The target, an HTH cro/C1-type domain-containing protein, is represented by the sequence: MDIIKVTNLQKGDFVYLIKNKVKQFRVVRDITQEQLASSVQITRQSLIAIEKNKYNPSLELALKLCEFFNCKVEDLFQLDKTGEEKE

The starting binder is an antibody Fv with the sequence: VH: EVQLVQSGAEVKKPGSSVKVSCKASGGILRNLLLSWVRQAPGQGLEWMGGIVLILDRTNYAQKFQGRVTITADESTSTAYMELSSLRSEDTAVYYCARLSGDNPNDGKKGGSWGQGTLVTVSS VL: NFMLTQPHSVSESPGKTVTISCTRSSGRIKPEYLYWYQQRPGSAPTTVIYRGNKRPSGVPDRFSGSIDSSSNSASLTISGLKTEDEADYYCQSDTNVNTFVVFGGGTKLTVL

Computed backbone of the complex, before any changes:
């Protein structure tokens, strides 16, 4: 990559966002946001934010969610390069 | 509570196909894990496959891969299971079932099974 | 993939207690994905235990479920047996993300 491309990447770099299917998995299990949040020891508000893809969960929380849903990390979480630069 | 109502019994010849319907009410079909389970006379329950529309997933048991097709129509709230190349050993009762319903207020039976559809394959 | 193994049959007298086991062959058995169904002759199955130990509305409290992690098994326990409890009982679990659903072979409960 030449110097011009490096400069543009530094100025407007995209970061990977983590998309998740936490809401979809919860809805399929027919459990409430409060029930899931309690099971993984977070607040309902934090769970709502995660379901809306507003925040990337910590690795610990992601693993707890995967254990709860009995799935692999890649089943529930995916890197998504379409996101905007993270401030 | 979710209720599942299936189409009526069918008699089929070997080599033909059958398509069993399962109409869901009391819930949103898109949100359900809907499975097809069969039971041959005197035998146990055998999972054939399932569909989860909200996850855009359809899964089939290896034994039925290539012969079973599971679809759904959200506008009629109806799922379908089609089994092709029928043999006499496919004679069974075919159930649709919601296997992942964990809501404690979701009715007396805690999850939902259709009434079953007897498919008899005979020459 | 894994198997769920149940005894073929169990029997016990009215008023007594019976326990039906369900052993998972590989991978850890988890209560979140362990279900028990009752099937009376000529009828569709009905859920008697979900999430390892929880009862749906309308299921008597004499039905209980448990998990034993050391033996990698689940148990359905029915106390105060009644003649209407005579049925086939199936445990069920799934792999990851509903990729496959696995049923136990079923247990015929006879109430003598």
């Amino acid at each position: 990559m030449d110097i011009i491309k490096v400069t543009n990447l530094q100025k407007g770099d995209f970061v990977y966002l983590i998309k998740n299917k936490v809401k979809q998995f919860r809805v399929v299990r027919d459990i409430t946001q409060e029930q899931l949040a309690s099971s993984v020891q977070i607040t309902r508000q934090s769970l709502i934010a995660i379901e809306k893809n507003k925040y990337n969960p910590s690795l610990e929380l992601a693993l707890k969610l995967c254990e709860f849903f009995n799935c692999k990390v890649e089943d529930l979480f995916q890197l998504d390069k379409t996101g905007e630069e993270k401030e | 509570e979710v209720q599942l109502v299936q189409s009526g019994a069918e008699v089929k010849k070997p080599g033909s196909s059958v398509k069993v319907s399962c109409k869901a009410s009391g819930g949103i079909l898109r949100n359900l894990l809907l499975s097809w389970v069969r039971q041959a006379p005197g035998q146990g329950l055998e999972w054939m496959g399932g569909i989860v529309l909200i996850l855009d997933r359809t899964n089939y048991a290896q034994k039925f891969q290539g012969r079973v097709t599971i679809t759904a129509d959200e506008s009629t709230s109806t799922a379908y299971m089609e089994l092709s190349s029928l043999r006499s050993e496919d004679t069974a009762v075919y159930y649709c079932a919601r296997l992942s319903g964990d809501n404690p207020n979701d009715g007396k039976k805690g999850g939902s099974w259709g009434q079953g559809t007897l498919v008899t394959v005979s020459s | 993939n894994f198997m769920l193994t149940q005894p073929h049959s169990v029997s016990e007298s009215p008023g007594k207690t019976v326990t039906i086991s369900c052993t998972r062959s590989s991978g850890r058995i988890k209560p979140e994905y362990l279900y028990w169904y009752q099937q009376r002759p000529g009828s569709a199955p009905t859920t008697v235990i979900y999430r390892g130990n929880k009862r749906p509305s309308g299921v008597p409290d004499r039905f209980s479920g448990s998990i034993d992690s050391s033996s990698n098994s689940a148990s359905l326990t029915i106390s105060g047996l009644k003649t209407e409890d005579e049925a086939d009982y199936y445990c069920q679990s799934d792999t990851n993300v509903n990729t496959f659903v696995v049923f136990g072979g079923g247990t015929k409960l006879t109430v003598l």

The site is largely helical. In the starting complex, the heavy chain meets the target between K21 and D30, while the light chain reaches target F25, R29 and the stretch from E67 to N70. All structures and binding outcomes here are computed predictions, with no measurements behind them. Residues are numbered sequentially along each chain, not by an antibody convention, and each variant is compared with its parent, the best design up to that point.

## Variant 1

The modelled complex bearing heavy-chain N31->L + light-chain Y33->K is likely far looser than the parent's. Heavy-chain N31 originally rests against target V27, while light-chain Y33 contacts target R29 and hydrogen-bonds to the backbone of F68, F69 and N70. The variant cannot be placed reliably. Trading so well connected a ring for a positive charge near R29 is a plausible cause, although neither substitution is tested alone.

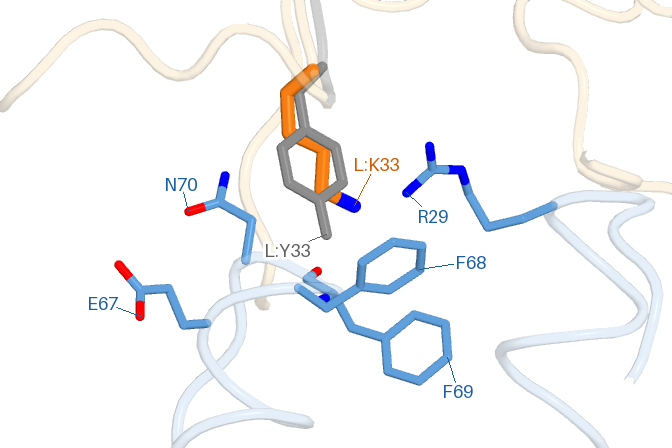
Light-chain Y33->K is overlaid on the parent's pose, with the old side chain gray, the new one orange and target R29 and E67 to N70 blue. These views use one predicted model apiece and draw its polar contacts as dashes; the description keeps to bonds found in a majority of the models.

## Variant 2

Were the binder to take on light-chain Y35->Q + V97->W, the predicted result would be essentially no change in binding. The tryptophan extends the valine's contact with target F25 to V28, R29 and F69. However, light-chain position 35 loses its faint contact with target R29, and light-chain T95 loses a backbone hydrogen bond to target N70. Gains and losses may cancel, and the parent is retained.

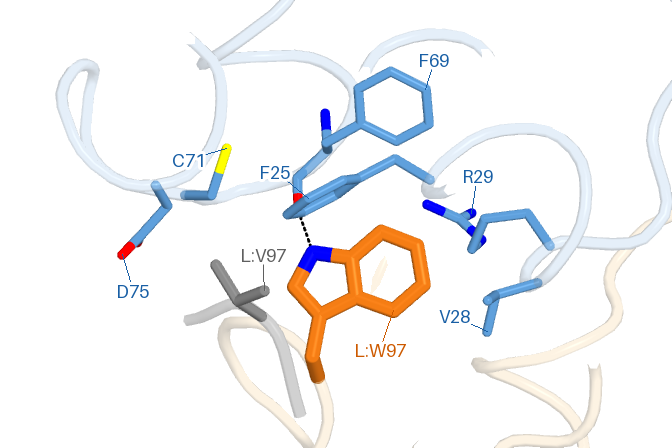
Light-chain V97->W is shown with target F25, V28, R29 and F69.

## Variant 3

Here heavy-chain R57->W is examined. Predicted binding is greatly diminished by it. The arginine lies near target K21, so removing it might be expected to relieve repulsion, yet no dependable binding arrangement emerges. The contacts do not explain this, though a rigid indole may fit poorly where a flexible side chain is accommodated.

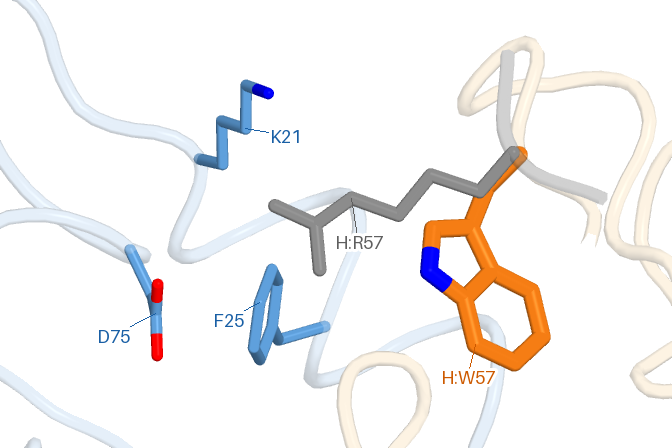
Heavy-chain R57->W is shown with target K21, F25 and D75.

## Variant 4

In the modelled complex, the light-chain D94->E + V97->S variant binds more favorably than the parent. Light-chain D94 only grazes target N70, whereas glutamate, one methylene longer, forms a salt bridge with target R29. The serine exchanges the valine's contact with target F25 for a hydrogen bond between its backbone and that of N70. Heavy-chain P104 also settles against target Q35. Either substitution may account for the gain, and both are carried forward.

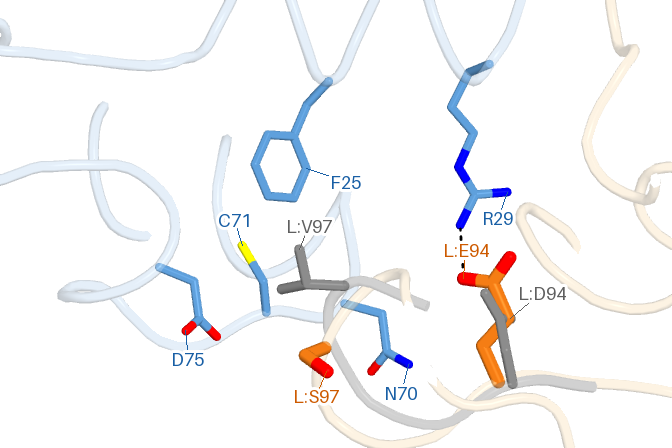
Light-chain D94->E + V97->S is shown with target F25, R29 and N70.

## Variant 5

With heavy-chain R98->N + light-chain N96->T, the complex is predicted to be looser than with the parent. The short, neutral asparagine cannot keep the arginine's salt bridge to target D30, while light-chain position 96 remains in marginal contact around target N70. The lost bridge is the likelier cause, apparently outweighing new contacts such as a hydrogen bond from light-chain K30 to target N70.

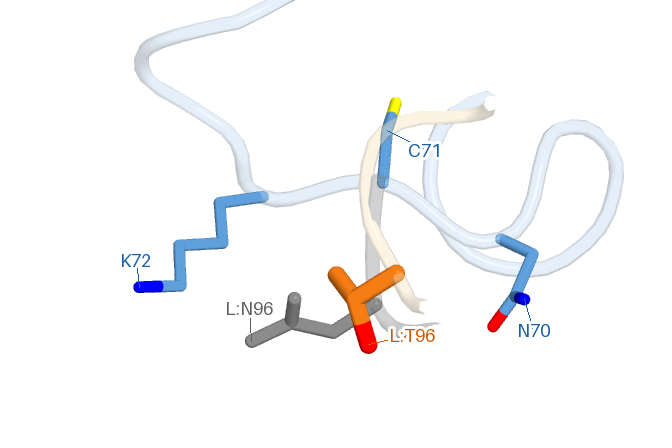
Light-chain N96->T is shown with target N70, C71 and K72.

## Variant 6

Introducing heavy-chain I54->H + R57->W would bring a large predicted loss of binding. In the parent, the isoleucine lies against target Q24 and the arginine brushes F25 and D75; the variant has no trustworthy placement. Since R57->W alone is damaging in variant 3, it may suffice here, leaving the histidine's effect unknown.

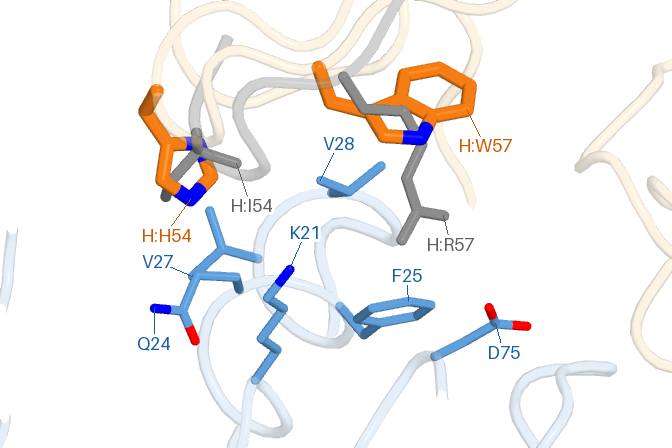
Heavy-chain I54->H + R57->W is overlaid on the parent's pose beside target K21, Q24, F25 and D75.

## Variant 7

Here the substitutions are heavy-chain S100->K + light-chain Y35->H. Computed binding is diminished by them. Both original residues lightly touch target R29. The histidine loses that contact, and the lysine brings its positive charge close to the same arginine. Repulsion is a reasonable explanation, and added packing against target V28 and D30 does not appear to compensate.

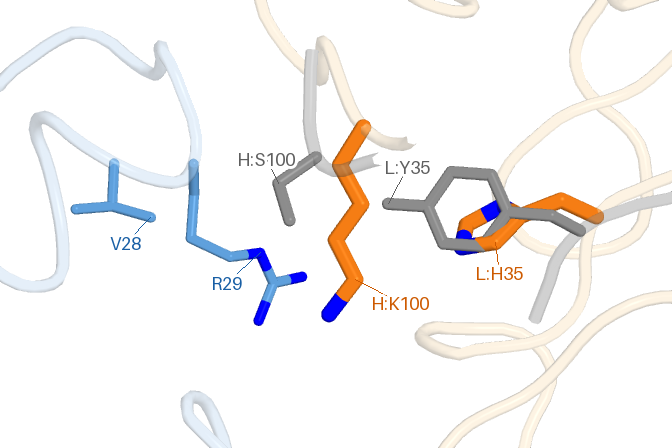
Heavy-chain S100->K + light-chain Y35->H is shown with target V28 and R29.

## Variant 8

The heavy-chain L55->Q + light-chain R28->Y variant is predicted to bind less favorably than the parent. The leucine sits against target K21, Q24 and F25. Glutamine stays on this helix and adds a hydrogen bond to the Q24 backbone, but puts a polar amide beside nonpolar F25 and V28. The tyrosine forfeits the arginine's salt bridge to target E67, and heavy-chain N103 loses its backbone hydrogen bond with target D30. Either substitution could be responsible.

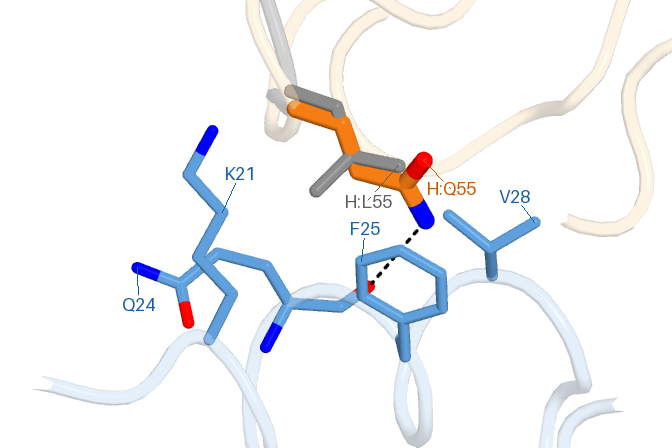
Heavy-chain L55->Q is shown with target K21, Q24, F25 and V28.

## Variant 9

The binder bearing light-chain K30->Q + E94->L is expected to form a far looser complex than the parent does. Neutral side chains replace the salt-bridge partners of target E67 and R29, respectively, and the variant finds no convincing orientation. Lost charge pairing probably contributes, but this comparison cannot divide the cost between the positions.

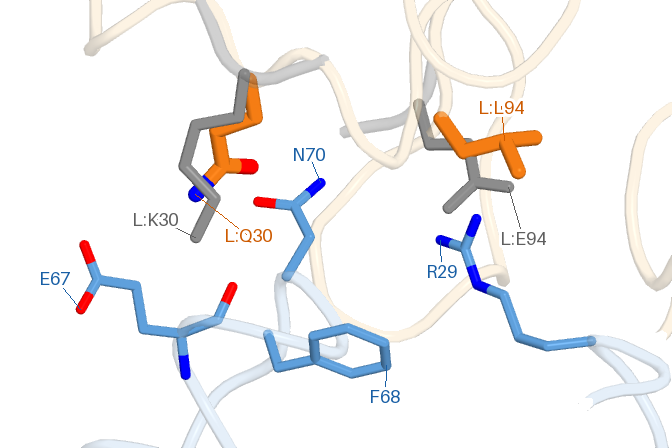
Light-chain K30->Q + E94->L is overlaid on the parent's pose beside target R29, E67, F68 and N70.

## Variant 10

Were the parent to acquire heavy-chain D102->T + light-chain N98->D, a loss of binding would be expected. Threonine keeps the backbone hydrogen bond with target R29 but offers nothing in place of the salt bridge, and neighboring heavy-chain N103 loses its bond to the target D30 backbone. The new light-chain aspartate gives up slight contacts with target F25 and V28, a nonpolar patch ill suited to a charge. Both changes may contribute.

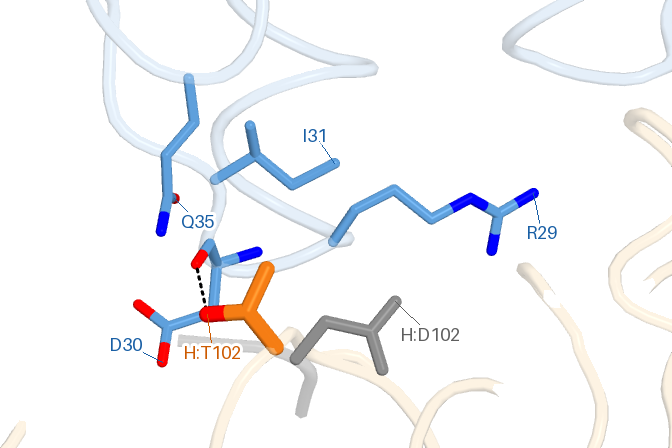
Heavy-chain D102->T is shown with target R29, D30, I31 and Q35.

## Variant 11

Here light-chain K30->H is examined. Predicted binding is largely unaffected, and the parent stands. The salt bridge to target E67 gives way to packing against N70, while light-chain E32 and Y33 gain polar contacts with target R29. The lysine's bridge thus seems dispensable, which points toward light-chain E94->L as the costlier part of variant 9, although histidine and glutamine need not behave alike.

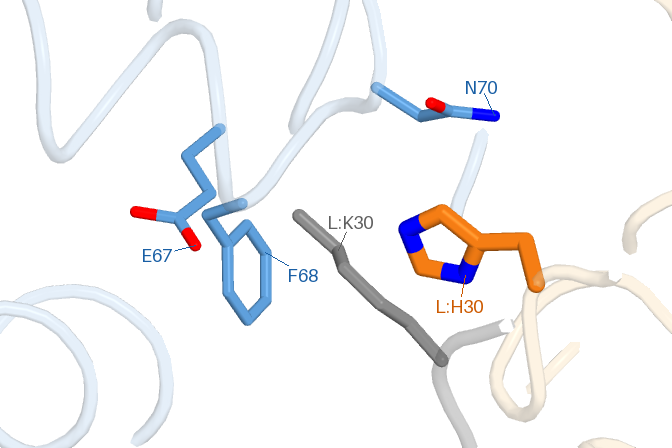
Light-chain K30->H is shown with target E67, F68 and N70.

## Variant 12

Modelled with the target, the heavy-chain P104->T + light-chain N98->V variant binds more favorably than the parent. The proline's contact with target Q35 is replaced by a backbone hydrogen bond to D30, perhaps because threonine frees the loop and restores an amide hydrogen. Heavy-chain D106 also no longer lies near the like charge of target D30. The valine only skims target V28, though it suits that nonpolar surface. The pair is carried forward, with the individual contributions unresolved.

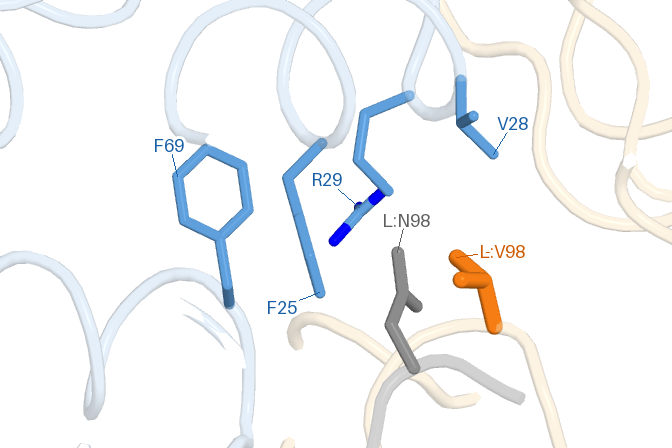
Light-chain N98->V is shown with target F25, V28, R29 and F69.

## Variant 13

The computed complex carrying heavy-chain R57->S + light-chain V98->W is likely looser than the parent's. In this parent the arginine, though close to target K21, forms a salt bridge with D75; serine makes no lasting contact. The tryptophan spreads across target F25, V28 and R29. Either this packing fails to repay the lost bridge, or its bulk may carry a cost of its own.

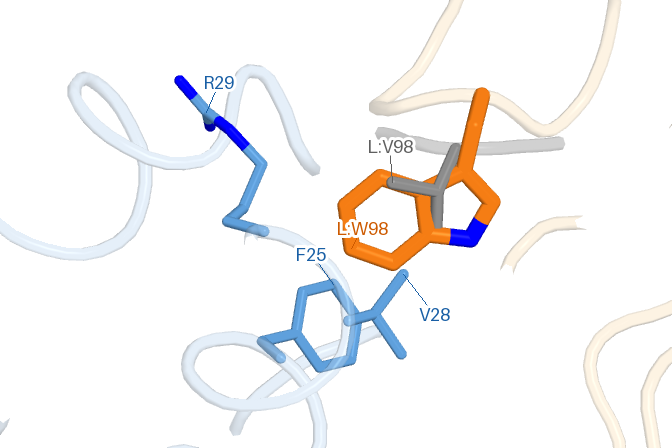
Light-chain V98->W is shown with target F25, V28 and R29.

## Variant 14

Were the binder to adopt heavy-chain D102->F, the result would be a predicted improvement in binding. The aspartate's salt bridge and backbone hydrogen bond with target R29 give way to a ring lying against R29, I31 and F68. Heavy-chain L33 and L55 close onto target V28 and heavy-chain S100 gains a backbone hydrogen bond to R29, although light-chain S97 loses its bond to target N70. Covering this largely nonpolar patch appears to be worth more than the charge pair, and the variant becomes the parent.

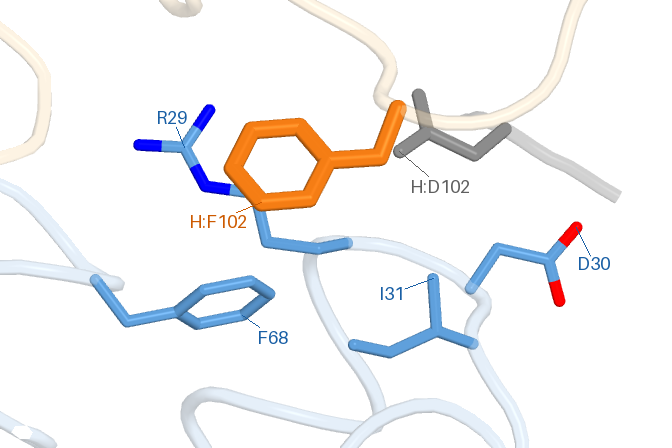
Heavy-chain D102->F is shown with target R29, D30, I31 and F68.

## Variant 15

Here heavy-chain F102->N is considered. Modelled binding is weakened by it. The smaller, polar asparagine still meets target F68 but no longer covers R29 or I31. Heavy-chain S100 and N103 lose their hydrogen bonds to target R29 and D30, while heavy-chain R98 regains its salt bridge to D30. This single substitution supports the inference that the ring's packing matters.

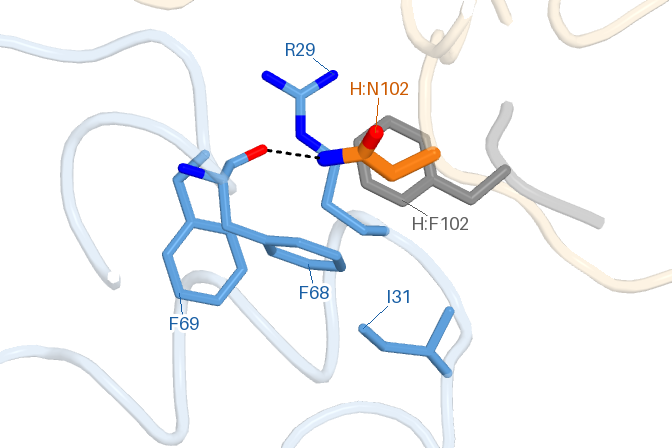
Heavy-chain F102->N is shown with target R29, I31, F68 and F69.

## Variant 16

In the modelled complex, the heavy-chain R30->S variant binds about as favorably as the parent. Neither residue touches the target consistently, which probably explains the tolerance. Heavy-chain L55 gains a contact with target K21 to no evident benefit, and the substitution is not kept.

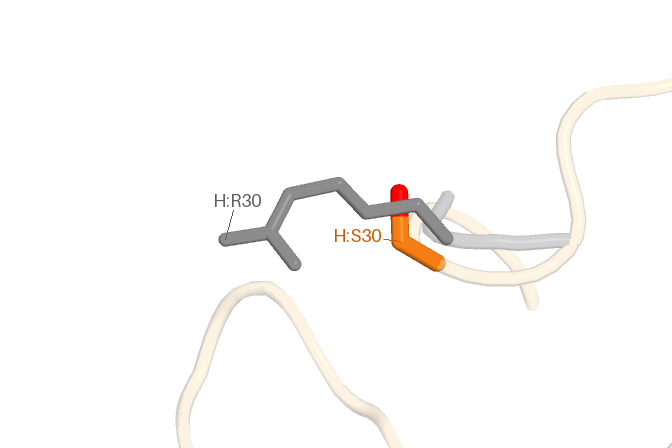
Heavy-chain R30->S is shown with no target residue near enough to draw.

## The resulting interface

The best design overall is variant 14, which carries heavy-chain D102->F + P104->T and light-chain D94->E + V97->S + N98->V. Its interface is modelled with confidence, and it is predicted to bind far better than the starting Fv.

Its sequence is: VH: EVQLVQSGAEVKKPGSSVKVSCKASGGILRNLLLSWVRQAPGQGLEWMGGIVLILDRTNYAQKFQGRVTITADESTSTAYMELSSLRSEDTAVYYCARLSGFNTNDGKKGGSWGQGTLVTVSS VL: NFMLTQPHSVSESPGKTVTISCTRSSGRIKPEYLYWYQQRPGSAPTTVIYRGNKRPSGVPDRFSGSIDSSSNSASLTISGLKTEDEADYYCQSETNSVTFVVFGGGTKLTVL

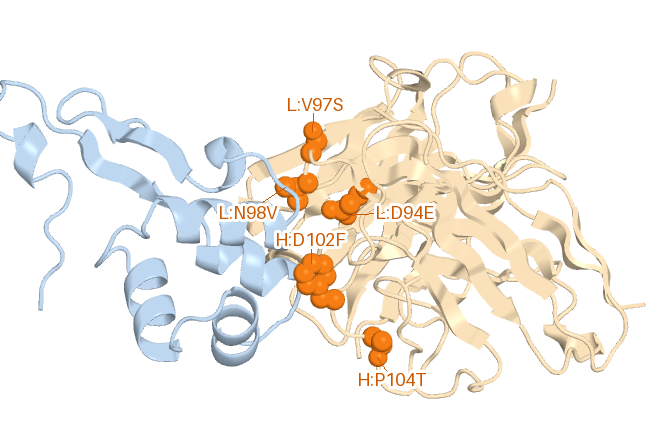
The whole final complex is shown with the target pale blue, the binder pale orange and the side chains that differ from the start as orange spheres.

The predictions favor a binder organized around target R29, with a glutamate at light-chain 94 to pair with its charge and an aromatic ring at heavy-chain 102 to cover it along with I31 and F68. Along the target helix from Q24 to V28, aliphatic side chains at heavy-chain 33, 52, 54 and 55 and light-chain 98 supply the packing. Target F68 to N70 is held by hydrogen bonds, notably from light-chain Y33 and the backbone of light-chain 94 and 95. Arginine is preferred at heavy-chain 57, opposite target D75. Evidence from paired substitutions also favors serine at light-chain 97, and arginine and threonine at heavy-chain 98 and 104, near target D30.

The predictions disfavor tryptophan at heavy-chain 57 and small, neutral polar residues at heavy-chain 102. Less certainly, because the substitutions come in pairs, they argue against adding positive charge beside target R29 or removing light-chain Y33 or E94. Tryptophan at light-chain 97 or 98 adds contacts without improving either variant that carries it, so a larger contact surface alone is a poor guide to predicted binding at this site.